# Side-chain replacements in a minibinder against ATP synthase subunit delta

The target is subunit delta of the ATP synthase from a Flavobacteriales bacterium, possibly a single domain of it.

Target sequence: MARSKVSIRYAKSLLDLAREKDALSSAQEDMATISDTIDQSRDLQLMLKSPIITSDKKLSILKEVFKDKIGPFSTLFVEIITKKGREKLLGEIAQAAVLMAKEEKNIFGAQVTTAVPLDDATRQKVLAIIKEIKSGTIELEEVVDPTIIGGFQLRVGDSMIDSSVVGKVRELSREFSENPYIP

Starting minibinder, 73 residues: SPPLSEEELAERLKITRAEMMLYYVLVPGLKIEEIYKGFVAQAEEELSPGDAEKEKALLRAWYEEMKADAAAQ

Computed backbone of the complex, before any changes:
């Protein structure tokens, strides 16, 4: 309980500083790198938890492990938490920061389904349209379904937009073109 | 058709604009005028007269924008 509150507090502080310095995206990437590296290394986990290894030595090891893998902003953060004696929470802090950063960025999934693949110009137009519906960063998945002939489907989060109007549009155009006398 | 709340109509207008643009971008062979007339007909079918007038004004403005974009292509 107390460790979880401390880890959340440090993750929030990291993200607040990253936002102020226009470093949110790089900090998020660095925290993912830190979290993954710690999760994959039992030796690193044991080192971080050791009551015998000094903070200065732990920091030296962390700087060498992450040399050329994270930026100076993230390196400074690692130094701060290590000097405060919170380095055993580093993995938990990094993971919390990744999750909180995704929420702040409003990253949402979208899926567009068409009968044939989109070209680059069409893809950019679709992305621009989606941004008018929902603010944030949209991760677009493109699905090709030949059975959707003459139509499309677009899912943005839980919402669906489809080509249900196509039939009405074409039917009205045909009626007006072929029989302008229709009352 | 009962009038929509201000919030409901605003959300509908945003979605309708996106739908029109998607038809233009993703449905080859469908002319801009056909798209416009279809959405006008839908607005008249689904909305109160007051709400339909608001949506048709958006549809008209957007139709002119699509025409300008098509001419630049």
């Amino acid at each position: 309980m107390a460790r979880s509150k401390v880890s959340i507090r440090y993750a929030k502080s990291l993200l607040d500083l990253a936002r102020e310095k226009d470093a949110l995206s790089s900090a998020q990437e660095d925290m993912a790198t830190i979290s993954d590296t710690i999760d994959q290394s039992r030796d690193l986990q044991l080192m971080l938890k050791s009551p015998i290894i000094t903070s200065d030595k732990k920091l030296s090891i962390l700087k060498e492990v992450f040399k050329d893998k994270i930026g100076p902003f993230s390196t400074l953060f690692v130094e701060i938490i290590t000097k405060k004696g919170r380095e055993k929470l580093l993995g938990e802090i990094a993971q919390a920061a990744v999750l909180m950063a995704k929420e702040e960025k409003n990253i949402f999934g979208a899926q567009v389904t068409t009968a044939v693949p989109l070209d680059d110009a069409t893809r950019q137009k679709v992305l621009a349209i989606i941004k008018e519906i929902k603010s944030g960063t949209i991760e677009l998945e493109e699905v090709v379904d030949p059975t959707i002939i003459g139509g499309f489907q677009l899912r943005v989060g839980d919402s669906m937009i489809d080509s249900s109007v196509v039939g009405k549009v074409r039917e009205l155009s045909r009626e007006f073109s072929e029989n302008p006398y229709i009352p | 058709s009962p009038p929509l709340s201000e919030e409901e109509l605003a959300e509908r207008l945003k979605i309708t604009r996106a739908e029109m643009m998607l038809y233009y971008v993703l449905v080859p062979g469908l002319k801009i005028e056909e798209i416009y007339k279809g959405f006008v007909a839908q607005a008249e079918e689904e909305l109160s007269p007051g709400d339909a007038e608001k949506e048709k004004a958006l549809l008209r403005a957007w139709y002119e924008e699509m025409k300008a974009d098509a001419a630049a292509q």

The site is a largely hydrophobic surface built from the target's helices (Val126, Ile129, Ile133, Val165, Val166), strands (Leu154, Ile161) and a loop (Gly150 to Phe152), with Glu132, Asp162 and Lys168 nearby. The binder initially meets it mainly through helix 1. All structures and binding outcomes here are computed rather than measured. Each variant is made from, and compared with, the best design so far, called the reference.

## Isoleucine in place of Glu19, tryptophan in place of Val25, isoleucine in place of Leu26

Following these helix 1 replacements, the complex shows impaired predicted binding. In the reference, Glu19 rests on target Ile161, Val25 on target Lys125, and Leu26 on target Val126 and Phe152. The variant cannot be placed reliably on the target, so its contacts are unknown and no single replacement can be blamed. None is kept.

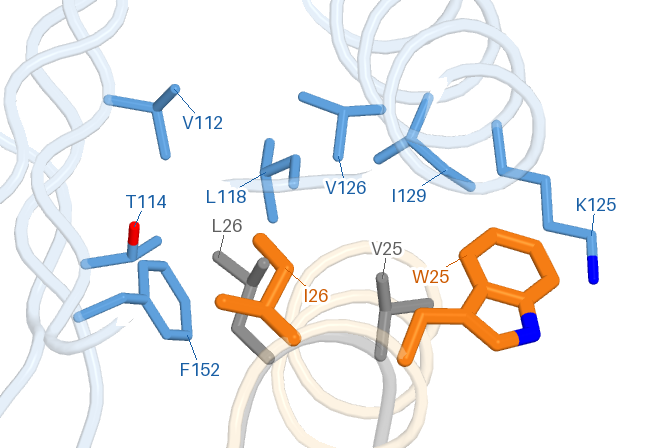
Isoleucine in place of Leu26 and tryptophan in place of Val25, old side chains gray and new ones orange, with target residues including Lys125, Val126 and Phe152 in blue. In every panel, a dashed line is a polar contact in that particular model; a bond that most other predictions lack is treated as absent in the text.

## Leucine in place of Lys67

With leucine in place of Lys67, the modelled interaction is undisturbed. This helix 3 position makes no lasting contact with the target as either residue, which probably explains why removing its charge matters little. Lys67 stays.

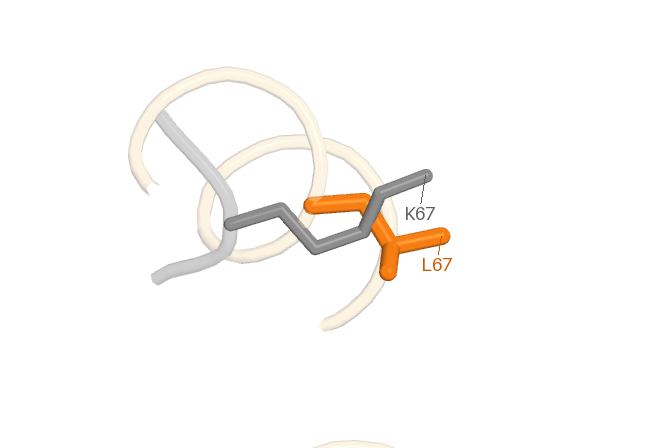
Leucine in place of Lys67, with no target residue near enough to draw.

## Tyrosine in place of Arg17, tryptophan in place of Tyr23, aspartate in place of Glu45

Under these replacements together, predicted binding holds. In helix 1, Tyr17 lies against target Glu132 where arginine formed a salt bridge. Trp23 keeps contact with target Phe152 and Val166 but lacks tyrosine's hydrogen bonds to the target backbone. In helix 2, Asp45 only grazes target Lys168, while binder Val27 shifts from target Phe152 to Gly151. The lost polar bonds appear dispensable, although gains and losses could be cancelling. The reference stands.

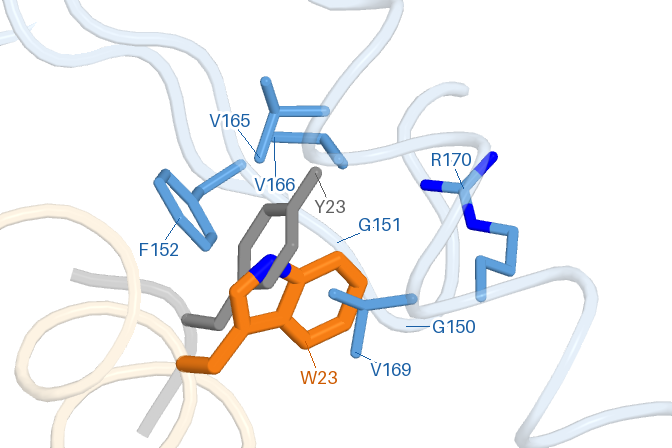
Tryptophan in place of Tyr23, with target residues including Phe152, Val165 and Val166.

## Tyrosine in place of Phe39

If tyrosine stood in place of Phe39, binding would be expected to stay about the same. The helix 2 phenylalanine leans on target Val165, whereas tyrosine, with its added hydroxyl, has no persistent target contact. That contact thus seems inessential here, and the replacement is not adopted.

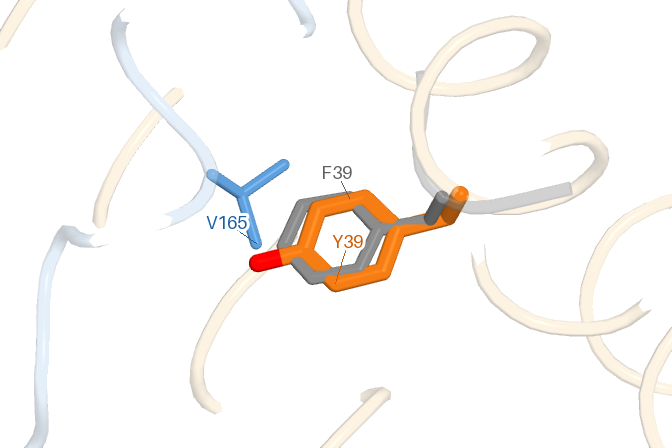
Tyrosine in place of Phe39, with target Val165.

## Aspartate in place of Glu45

Aspartate in place of Glu45, now alone, ties with the reference in predicted binding. The shorter acid loses the salt bridge to target Lys168, and binder Lys14 loses contact with target Glu132. The bridge seems to add little, as is common where water competes for charged groups. Glu45 remains.

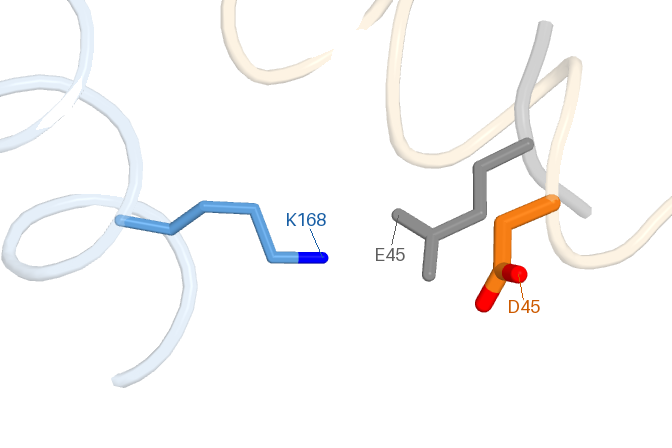
Aspartate in place of Glu45, with target Lys168.

## Tyrosine in place of Ile15

Following the introduction of tyrosine in place of Ile15, the complex shows improved predicted binding. From helix 1, isoleucine scarcely reaches target Ile133 and Ile161, whereas tyrosine settles against both. The longer aromatic side chain plausibly covers hydrophobic surface that was left open. This variant becomes the reference.

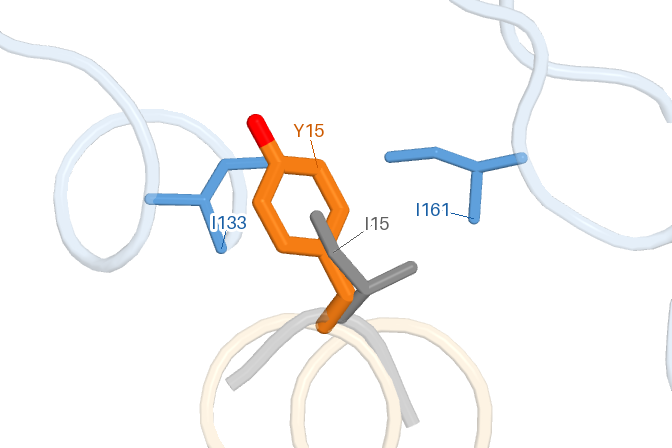
Tyrosine in place of Ile15, with target Ile133 and Ile161.

## Leucine in place of Val27

Owing to leucine in place of Val27, the modelled interaction is reinforced. In the loop after helix 1, valine touches only target Phe152; leucine also reaches target Gly150 and Gly151. Glycines leave their backbone accessible, and leucine's extra length probably lets it lie against this stretch. Leu27 joins Tyr15 in the reference.

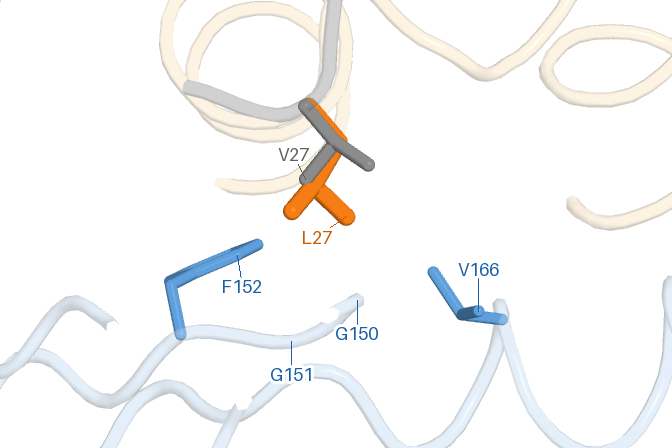
Leucine in place of Val27, with target Gly150, Gly151, Phe152 and Val166.

## Glutamine in place of Glu46

For glutamine in place of Glu46, the prediction is that binding holds. Neither the acid nor the amide engages the target consistently from this helix 2 position, so its charge appears unimportant. The reference is unchanged.

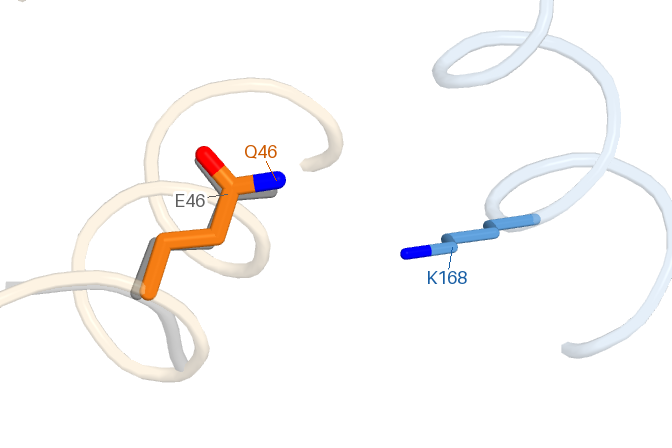
Glutamine in place of Glu46, with target Lys168.

## Leucine in place of Ala18

If leucine stood in place of Ala18, binding would be expected to suffer severely. Alanine, in helix 1, sits against target Ile133. Leucine additionally meets target Ile129, Ile130, Leu154 and Ile161, but binder Leu22 loses target Ile161, and binder Tyr23 loses hydrogen bonds to the backbone of target Ser163 and Ser164. The likely reading is that leucine overfills a tight space and disturbs the seating of the helix, so that more contacts make a poorer fit. Ala18 is retained.

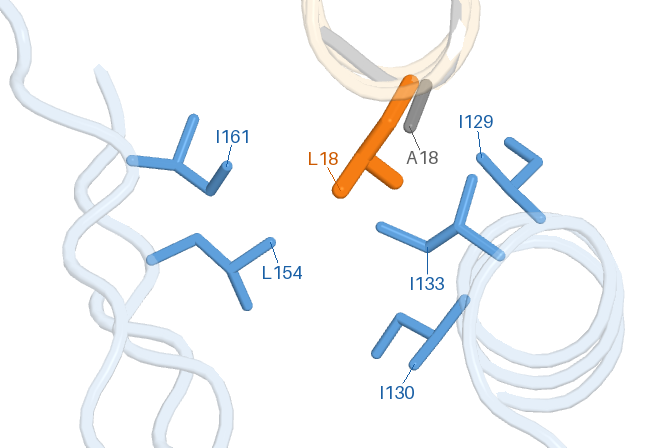
Leucine in place of Ala18, with target Ile129, Ile130, Ile133, Leu154 and Ile161.

## Glutamate in place of Gln42

When glutamate in place of Gln42 is set against the reference, the predicted advantage goes to the reference. Glutamine, in helix 2, brushes target Val165 and Lys168. Glutamate holds neither, despite the prospect of pairing with the lysine, and binder Tyr23 loses its hydrogen bond to the backbone of target Ser164. An unpaired charge near hydrophobic surface may be costly, but these small contact changes do not settle the cause. Gln42 stays.

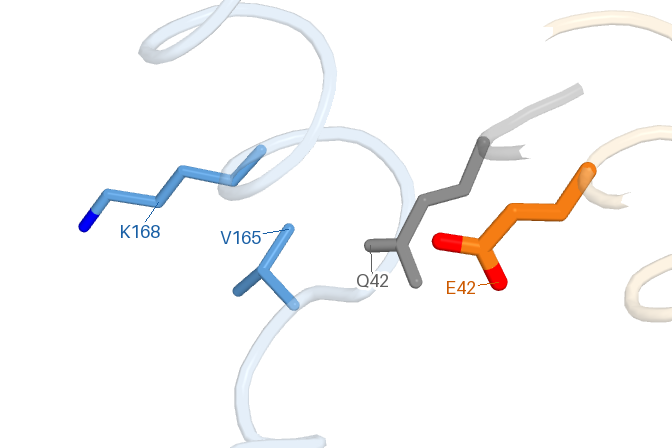
Glutamate in place of Gln42, with target Val165 and Lys168.

## Phenylalanine in place of Leu22

Following the introduction of phenylalanine in place of Leu22, the complex shows impaired predicted binding. This helix 1 leucine lies at the centre of the site, among target Val126, Ile129, Phe152, Leu154 and Ile161. Phenylalanine keeps these neighbours and adds target Ile130, but its larger, rigid ring presumably suits the space less well. Leu22 is kept.

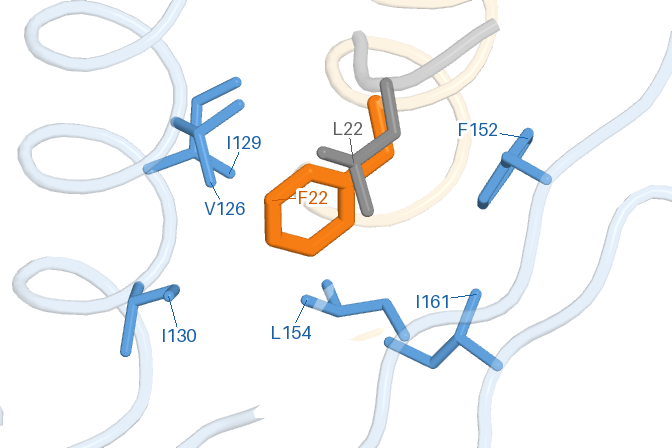
Phenylalanine in place of Leu22, with target residues including Ile129, Ile130, Phe152 and Leu154.

## Leucine in place of Phe39

Owing to leucine in place of Phe39, the modelled interaction is undermined. Position 39 loses target Val165, which binder Gln42 now meets. Binder Leu22 also loses target Val126, and binder Tyr23 its hydrogen bonds to the backbone of target Ser163 and Ser164. Since tyrosine gave up Val165 without penalty, an aromatic ring here may matter chiefly for supporting the binder's own shape. Phe39 remains.

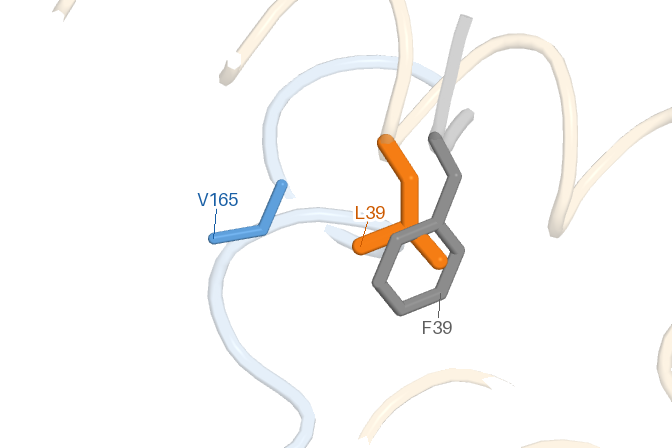
Leucine in place of Phe39, with target Val165.

## Asparagine in place of Tyr23

With asparagine in place of Tyr23, predicted binding improves. Tyrosine contacts target Phe152, Ser163, Val165 and Val166 and hydrogen-bonds to the target backbone from Ser163 to Val166. Asparagine keeps only the packing against Phe152 and Val166, while binder Leu30 gains target Arg170 and binder Gln42 gains target Val165. The smaller residue may let neighbouring parts of the binder settle closer, outweighing the lost bonds. Asn23 is carried forward.

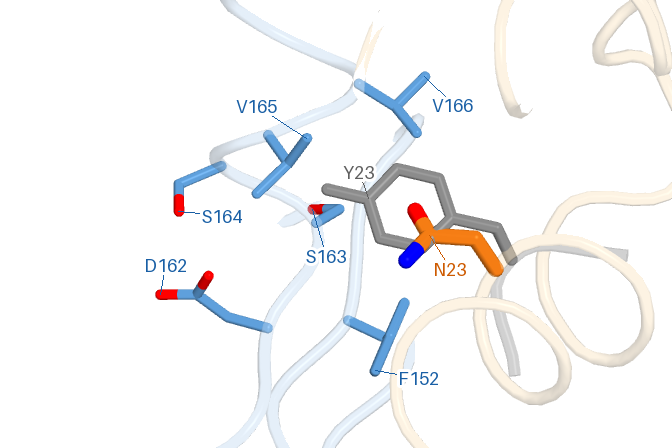
Asparagine in place of Tyr23, with target Phe152 and Asp162 to Val166.

## Arginine in place of Lys14, tyrosine in place of Arg17, leucine in place of Ala18

If these helix 1 replacements were made together, predicted binding would be badly compromised. Arg14 keeps target Ile133 but loses target Glu132, and Tyr17 trades the salt bridge with Glu132 for simple packing. Leu18 again pushes among the target's isoleucines and Leu154, and binder Leu22 again loses target Ile161. Its earlier effect alone makes Leu18 the leading suspect, although the others may contribute. All are discarded.

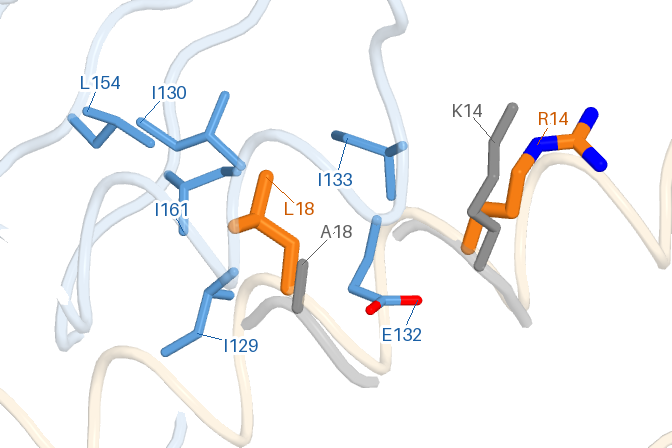
Leucine in place of Ala18 and arginine in place of Lys14, with target residues including Glu132, Ile133 and Ile161.

## Methionine in place of Leu22

Methionine in place of Leu22 draws level with the reference in predicted binding. It loses target Ile161 but preserves contact with target Val126, Ile129, Phe152 and Leu154. A flexible chain of about leucine's volume apparently adapts where phenylalanine does not. The reference keeps leucine.

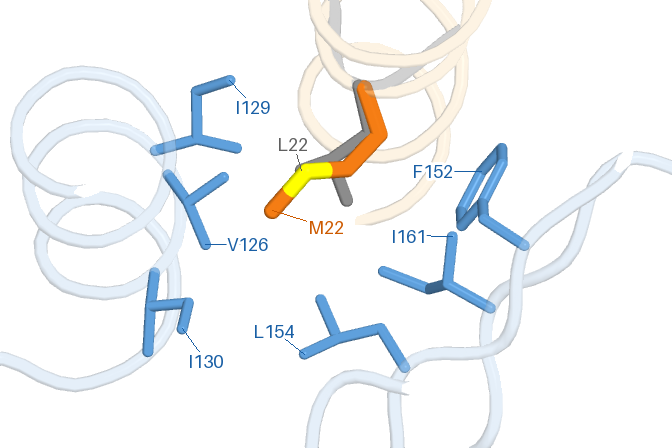
Methionine in place of Leu22, with target residues including Val126, Phe152, Leu154 and Ile161.

## Glutamine in place of Asn23

Following the introduction of glutamine in place of Asn23, predicted binding is essentially unchanged, although the binder shifts on the target. The longer amide keeps target Phe152 and loses target Val166. Binder Tyr15 gains target Ile161 and a hydrogen bond to target Ser159, binder Leu26 reaches target Thr114, and binder Glu19 moves away from the like charge of target Asp162. Against this, binder Leu30 leaves target Val166 and Arg170. The changes seem to balance, and Asn23 stays.

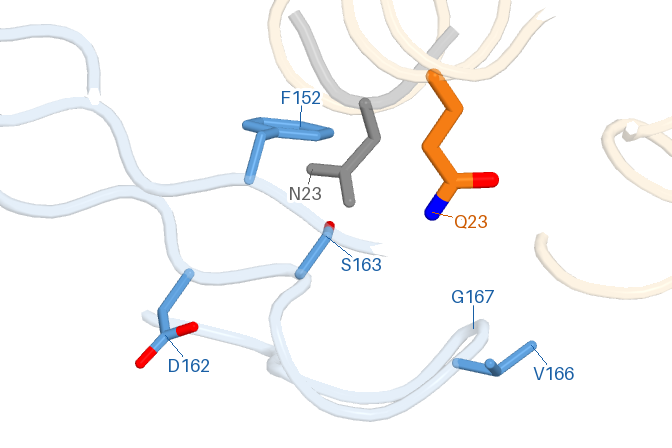
Glutamine in place of Asn23, with target residues including Phe152, Asp162 and Val166.

## Serine in place of Glu19, proline in place of Lys31, alanine in place of Gly38

Owing to this set of replacements, the modelled interaction is reinforced. Glu19 lies on target Ile161 but near the negative charge of target Asp162; neutral serine only skims them, probably easing repulsion. In helix 2, Gly38 hardly reaches the target, whereas alanine's methyl group nestles against target Val165, Val166 and Val169. Loop position 31 has no regular target contact before or after, though proline could stiffen the loop. Binder Tyr15 also gains target Ile161, and binder Lys14 loses target Glu132. No replacement can be credited individually, and all enter the reference.

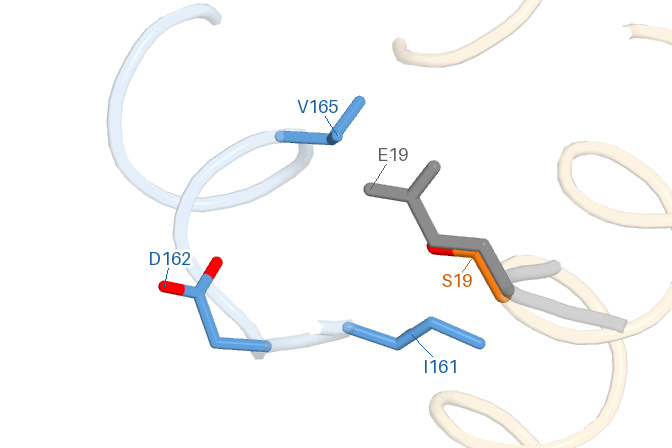
Serine in place of Glu19, with target Ile161, Asp162 and Val165.

## Leucine in place of Lys67, in a different background

When leucine is again put in place of Lys67, predicted binding holds. The position still has no stable contact with the target. Binder Leu27 gains target Gly150, a change elsewhere with no evident benefit, and the replacement is not adopted.

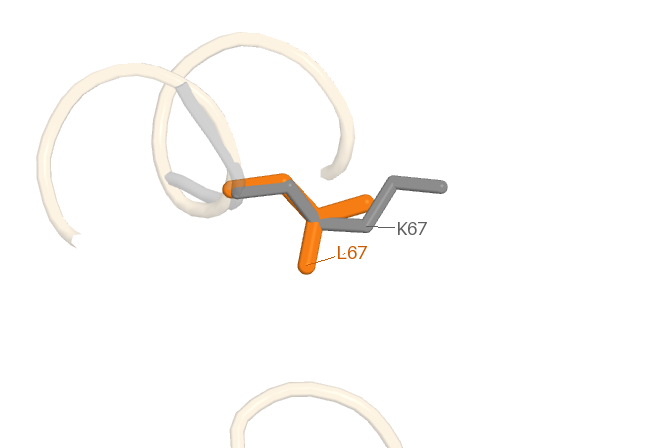
Leucine in place of Lys67, with no target residue within drawing range.

## The resulting design and what the target favors

The best design carries Tyr15, Ser19, Asn23, Leu27, Pro31 and Ala38. It is predicted to bind far better than the starting design, and its interface is modelled with confidence.

Final sequence: SPPLSEEELAERLKYTRASMMLNYVLLPGLPIEEIYKAFVAQAEEELSPGDAEKEKALLRAWYEEMKADAAAQ

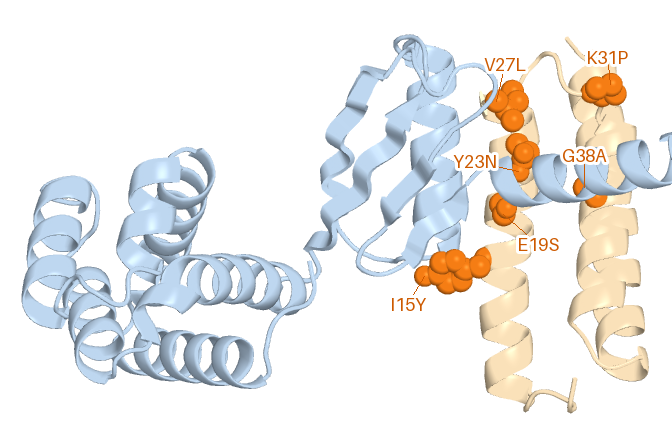
The whole final complex, with the target in pale blue, the binder in pale orange and side chains that differ from the start as orange spheres.

The predictions favor a closely fitted hydrophobic face on helix 1, where binder Ala18, Met21, Leu22, Val25 and Leu26 cover the target surface around Ile129, Ile133 and Phe152. Position 18 does best small, and position 22 with leucine or methionine. Extra reach pays at the ends of this face, with tyrosine at 15 against target Ile133 and Ile161 and leucine at 27 along the target's glycine loop.

At binder position 23, an amide is favored over tyrosine, even at the cost of hydrogen bonds to the target backbone. Helix 2 covers target Val165 and its neighbours, with an aromatic residue preferred at 39 and glutamine at 42. Alanine at 38, serine at 19 and proline at 31 are supported only as a group.

The predictions argue against added bulk at 18, phenylalanine at 22, leucine at 39 and glutamate at 42, and show little response to the replacements at 45, 46 and 67. Overall, they favor extending nonpolar contact at the edges of the site while leaving its centre uncrowded.